Side-chain swaps in a minibinder for 2-oxoacid:ferredoxin oxidoreductase subunit gamma

We began with a 63-residue minibinder that laid its third strand alongside a strand of the target, pairing backbone to backbone, and rested its first helix against the helical surface next door. The target was the gamma subunit of a bacterial 2-oxoacid:ferredoxin oxidoreductase. Every structure and every effect on binding described here was computed, and none was measured.

Here was the target sequence: MAFKYSIRLSGAGGHGLIQAARILAEAAAIYDNKNAAESCSYGPEARGSSSRAEIVISDEAIDSPKIEAIDLLMALTQEAFDKYIKDLGPSGIVVTDCRVQTGDELKSRKVYSAPFMEIAEKECGQPAMVNIVALGFFSEVSGIVSKKSIRQAILARAPKMSESTYIQAYEAGSKAAKQQLDKQEYQAKK

And here was the starting binder: EEEEGIEITARLYDAENNRLVAELRAIVEVEDVPDTVDALDEILEERPGYDEVIITFRRKRRR

Predicted complex (target, then binder):
Amino acid sequence: MAFKYSIRLSGAGGHGLIQAARILAEAAAIYDNKNAAESCSYGPEARGSSSRAEIVISDEAIDSPKIEAIDLLMALTQEAFDKYIKDLGPSGIVVTDCRVQTGDELKSRKVYSAPFMEIAEKECGQPAMVNIVALGFFSEVSGIVSKKSIRQAILARAPKMSESTYIQAYEAGSKAAKQQLDKQEYQAKK
Amino acid sequence: EEEEGIEITARLYDAENNRLVAELRAIVEVEDVPDTVDALDEILEERPGYDEVIITFRRKRRR
Repeated sequence: MAFKYSIRLSGAGGHGLIQAARILAEAAAIYDNKNAAESCSYGPEARGSSSRAEIVISDEAIDSPKIEAIDLLMALTQEAFDKYIKDLGPSGIVVTDCRVQTGDELKSRKVYSAPFMEIAEKECGQPAMVNIVALGFFSEVSGIVSKKSIRQAILARAPKMSESTYIQAYEAGSKAAKQQLDKQEYQAKK
Repeated sequence: EEEEGIEITARLYDAENNRLVAELRAIVEVEDVPDTVDALDEILEERPGYDEVIITFRRKRRR
């Protein structure tokens, strides 16, 4: 059966979300036998205080890659959450940094959070790894692209001297996601 | 059956007018994809008249 899954990664300009979207699209296309489209801004406008990247993944050709309803919104800042939550699709999943206030309106939705910046700093000593932590979290909560495929795409892009740091960040994100999934299963929400 | 590789299509948009400005395509072997994308980024950085790029990765296979 055909599927199409729309993802928006959003946050601040220093969060490396354009690179993360590139890695995810390559993971899907190169290693996971899927079609992918990613959207990014080019030119001076792309250097603003906020950042977003968009990915569509499908087992069929992607003729209309623009996102009209988000299946997974990752919002690393309050500004990003406030801006994009209205585009969340009817079954959309929300992933936020722990400092983001989501309010009560999302009680019926799958909402996951983690201290993404703190994880990046503690696990690899670099806040700049937050994008790779986010990919690890994404891989676990979504299941759309295999964890192995995303790992392979990360290694293909990582500098040789930094491969272990990138993998540590990826695994830290996956671990944080497992903890959130276990917590919500225990609470038995429907 | 023979693998044909991955088709990479970059579509450049003037997003304010929702208008396609240009389309660039390449079919490459899987191992060449990251370098091909880097080369496209360099070309795109130099080209004026757009503010959004959509890059599509499509696996090509025989039937």

Along the paired strands, binder residues V53, I55 and F57 made backbone hydrogen bonds with target residues C40, E38 and A36. Nearby, the binder's I6, V30, V33 and P34 gathered around the target's I30. Farther along the binder helix, D38 and D41 formed salt bridges with the target's R157 and R22. Each mutant was made from the best design so far, which we'll call the reference, and compared with it. All swaps were in the binder.

The first mutant was R58N, in the third strand, and its predicted binding was much stronger. The arginine had rested against the target's A61. Asparagine kept that contact and added a hydrogen bond to the backbone of target I62, while the binder's T56 also settled against I62. A short amide probably suited this spot because it could reach the backbone without having to immobilize a long, flexible side chain. R58N became part of the reference.

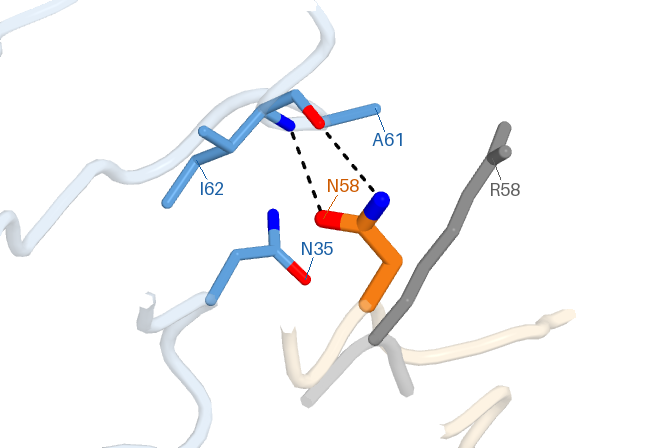
R58N is shown with the old side chain in gray, the new one in orange, and target residues N35, A61 and I62 in blue. Here and below, any dashes link polar atoms that lie close in one sampled model; some don't hold up in repeat predictions, and the text doesn't count them.

Next came I6P, in the first strand, which came out far behind in the prediction. In the reference, the isoleucine lay against the target's A29, whereas proline found no lasting contact. New hydrogen bonds from binder N18 to target K66, and from binder R59 to the backbone of target D59, did not compensate. Proline lacks a backbone amide hydrogen, so it may also have disturbed the strand.

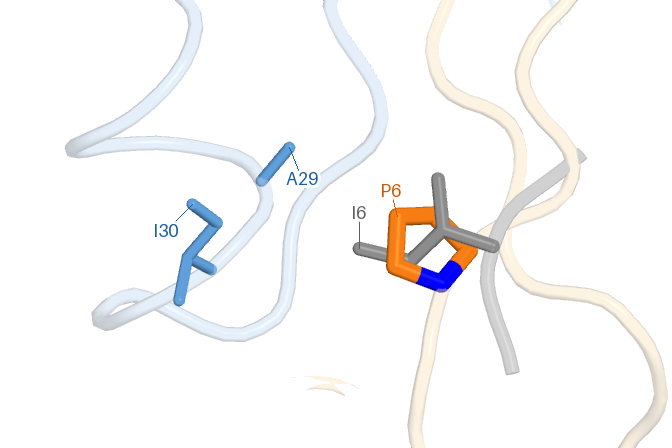
I6P is shown beside target residues A29 and I30.

Pairing V30F in the helix with I55A in the third strand gave much weaker predicted binding. The valine had touched the target's I30, and the isoleucine had lain against target E38 while pairing with its backbone. This mutant could not be placed reliably on the target, so there were no new contacts to read. Crowding by the ring and loss of packing along the strand were both plausible, and neither swap could be singled out.

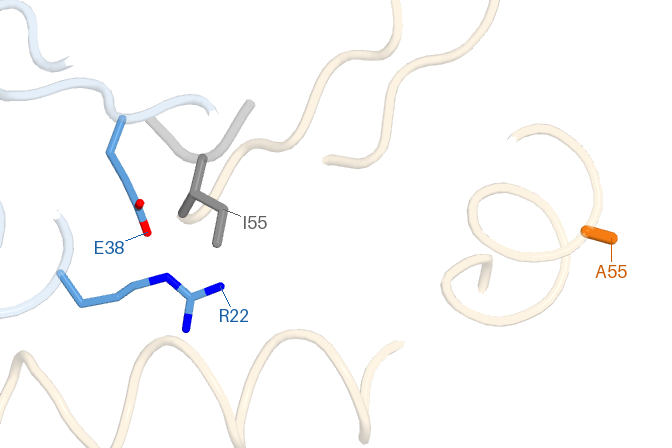
I55A is shown near target residues R22 and E38, with the mutant laid onto the earlier design's pose.

Back in the first strand, I6S was expected to be a weaker binder. Like proline, serine gave up the contact with target A29 and made no steady replacement. The two results suggested that a nonpolar side chain was useful here. Serine's smaller penalty fitted the idea that proline had imposed an extra cost on the backbone.

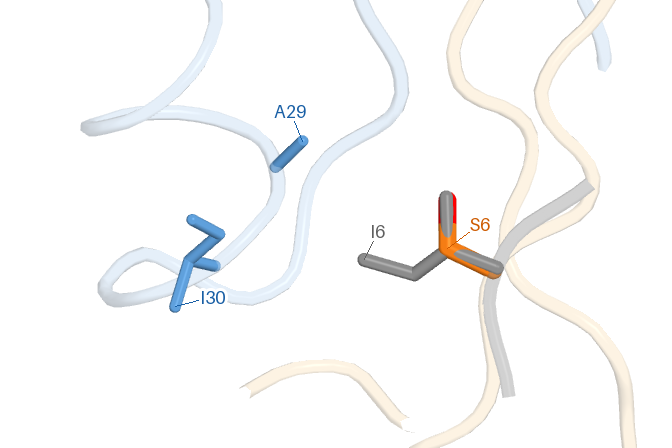
I6S is shown with target residues A29 and I30.

With D51S and N58L, toward opposite ends of the third strand, predicted binding was reduced. Serine preserved the aspartate's backbone hydrogen bond with target Y42. Leucine still touched target A61, but the hydrogen bond to I62 disappeared, as did binder T56's contact with that residue. The binder's D41 and E45 picked up contacts with Y42. Losing the asparagine's bond was the tempting explanation, although D51S could have contributed too.

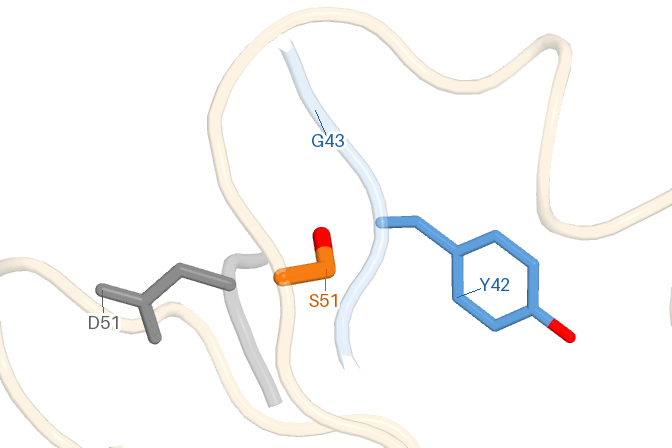
D51S is shown next to target residues Y42 and G43.

The helix mutant carrying V33L and P34E came out behind in the prediction. Leucine stayed against the target's I30, as valine had. The proline had also touched I30, and its backbone had made a hydrogen bond to target R157; glutamate traded both for a hydrogen bond to target Y31. Binder D41 gained a salt bridge with R157, but the binder's I6, V30 and V37 all lost their packing. Together, the swaps seemed to loosen a nonpolar patch in return for polar contacts that were worth less.

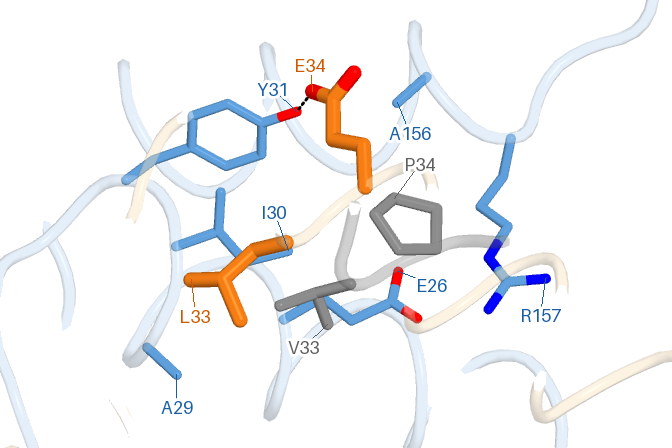
V33L and P34E are shown among target residues including I30, Y31 and R157.

Then came E52Y with R59P, both in the third strand, and predicted binding was weaker. Position 52 only grazed the target with either side chain. R59 had been much busier, hydrogen bonding to the target's N33 and the backbone of A29, lying against N33 and K34, and bonding to N35 through its own backbone. Proline touched K34 and N35 but made none of those bonds. Binder I55 also lost its packing on target E38, while binder D41 gained a hydrogen bond to target Y42. The lost network was a plausible cause, though neither swap was tested alone.

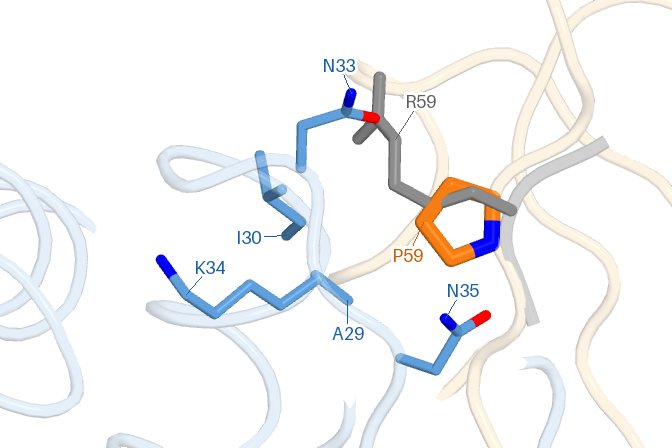
R59P is shown with target residues A29, I30, N33, K34 and N35.

In the same strand, V53N with R59H left predicted binding essentially unchanged. Asparagine kept the valine's backbone pairing with target C40 and its contact with target Y42, adding a hydrogen bond to the latter. Histidine preserved most of the arginine's contacts, exchanging the hydrogen bond to target N33 for one to the backbone of K34. Both positions seemed to tolerate a substitute that did similar work, although opposing effects might have cancelled. The reference still carried R58N alone.

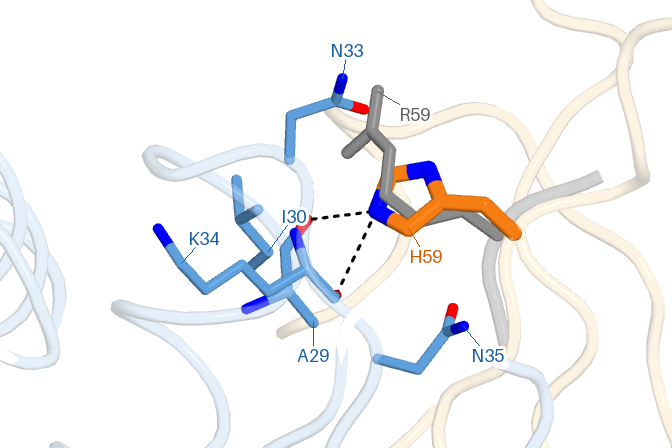
R59H is shown beside target residues including A29, N33, K34 and N35.

Returning to the helix, V30P with P34I came out ahead in the prediction. Proline at position 30 only brushed the target's I30, where valine had packed against it. Isoleucine at position 34 maintained contact with I30 but lacked the earlier backbone hydrogen bond to target R157, and binder I6 slipped off target A29. Those contacts did not explain the gain. Perhaps isoleucine offered a better nonpolar surface, or proline was easier to accommodate nearer the start of the helix. Both swaps joined the reference.

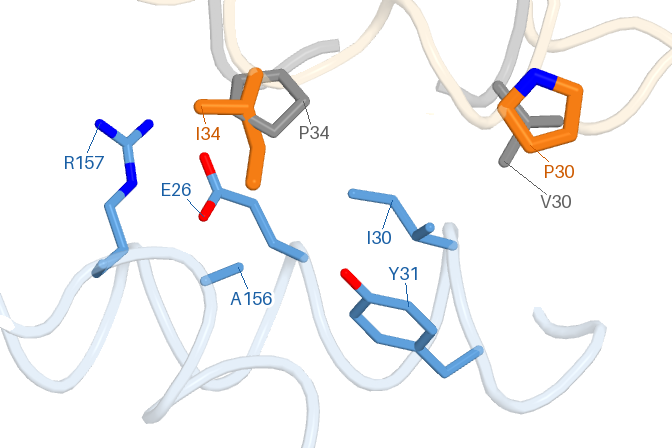
V30P and P34I are shown with target residues E26, I30, Y31, A156 and R157.

The loop swap E16N finished about level with the new reference in the prediction. Neither glutamate nor asparagine held a steady contact with the target, so the charge here apparently mattered little. The swap was not kept.

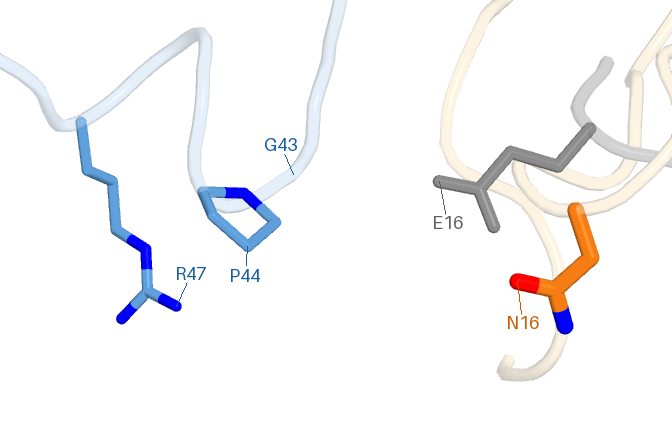
E16N is shown with target residues G43, P44 and R47.

The mutant with G5F in the first strand and L44I in the helix was expected to be a stronger binder. Neither position made a lasting target contact before or after, so the interface offered no explanation. Phenylalanine generally suits a strand better than flexible glycine does, and either swap might have improved the binder's internal packing, but that remained conjecture. The two were carried forward together.

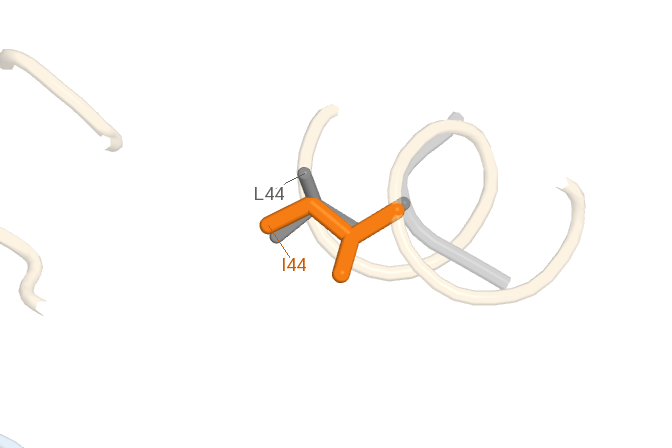
L44I is shown with no target residue close enough to be drawn.

With V33I alone, in the helix, predicted binding was reduced. Valine and isoleucine both sat against the target's I30, so no lost contact accounted for the result. Remember that leucine here had also belonged to a mutant that fell behind. The space may simply have fitted valine better than a side chain one carbon larger.

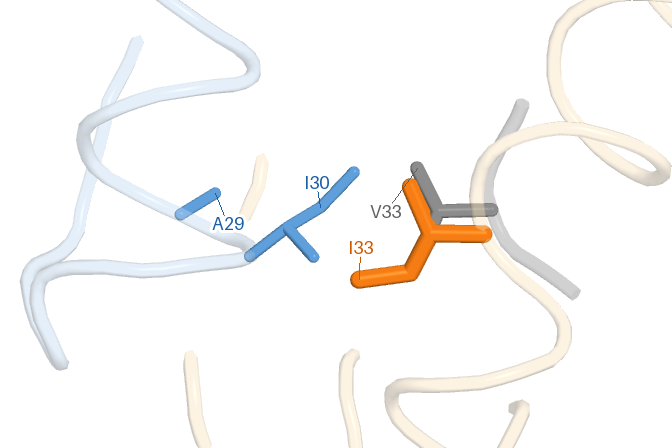
V33I is shown next to target residues A29 and I30.

Combining V33I with V37E, one turn along the helix, made predicted binding much weaker than the reference's. Position 33 again stayed on target I30. V37 had leaned on the target's R22; glutamate packed against R22 and E26 and formed salt bridges with R22 and R157, but it also came close to the negative charges of the target's E26 and E38. Because V33I alone had cost less, the additional loss pointed to V37E. Repulsion, together with the cost of partly burying a charge, probably outweighed the salt bridges.

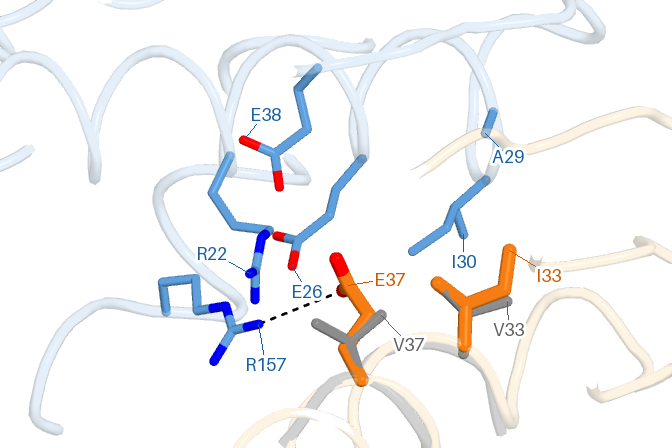
V33I and V37E are shown among target residues including R22, E26, I30, E38 and R157.

I6E in the first strand, together with Y50Q in a loop, came out behind in the prediction. In this reference I6 touched the target's I30, while glutamate touched A29 instead. The tyrosine had only skimmed target Y42, and glutamine rested on target G43. Elsewhere, binder E52 approached the like-charged target E54, and binder R59 lost its packing on target K34. The blame could not be divided, but a charge beside a nonpolar patch would fit the earlier setbacks at position 6.

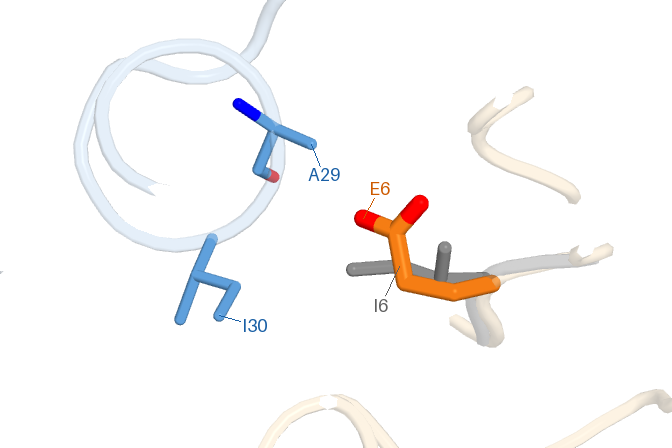
I6E is shown beside target residues A29 and I30.

For T56L, in the third strand, predicted binding was about the same. Threonine had touched the target's A37 and I62; leucine kept A37 and exchanged I62 for P65. Binder R11 also gained a hydrogen bond to the backbone of target D63. It looked like an even trade, and the reference kept its threonine.

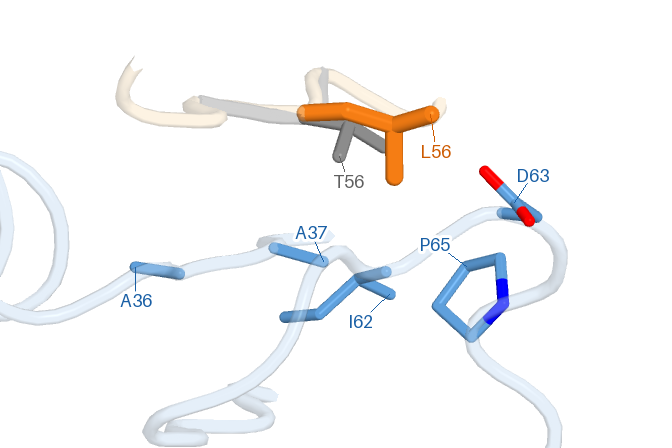
T56L is shown with target residues A36, A37, I62, D63 and P65.

The best design overall therefore carried G5F, V30P, P34I, L44I and R58N. It was expected to be a much stronger binder than the starting design, and its interface was modelled with confidence.

Its sequence was: EEEEFIEITARLYDAENNRLVAELRAIVEPEDVIDTVDALDEIIEERPGYDEVIITFNRKRRR

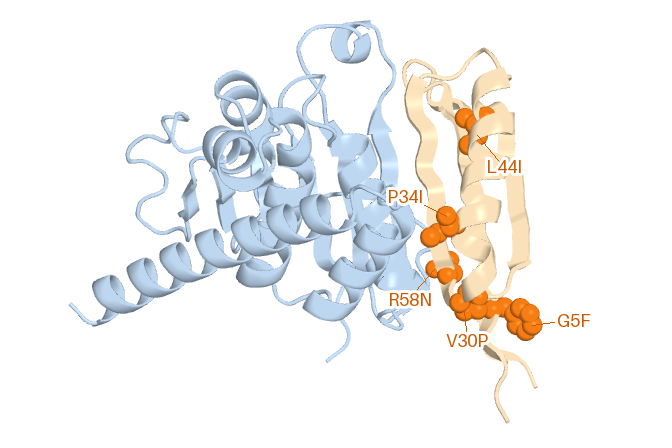
The whole final complex is shown with the target in pale blue, the binder in pale orange, and the side chains that differ from the start as orange spheres.

So what did this target want from a binder? The predictions favored an intact third strand, with binder positions 51, 53, 55 and 57 paired to the backbone of target Y42, C40, E38 and A36, and with the binder's nonpolar I54, I55 and F57 packed alongside. They favored asparagine at position 58, within reach of the target's I62 backbone, and were compatible with a hydrogen-bonding arginine or histidine at 59. Positions 53 and 56 appeared to allow some variety.

Around the target's A29 and I30, the predictions favored nonpolar binder side chains of the appropriate size: isoleucine at 6, valine at 33, and isoleucine at 34 in combination with proline at 30. They preferred valine to glutamate at 37, while the binder's D38 and D41, which were never varied, supplied the salt bridges to the target's arginines. Away from the interface, they favored F5 and I44 as a pair. They argued against proline or polar side chains at 6, extra bulk at 33, a negative charge at 37, the pairing of a bulky ring at 30 with alanine at 55, and combinations that stripped the hydrogen bonds from 58 or 59.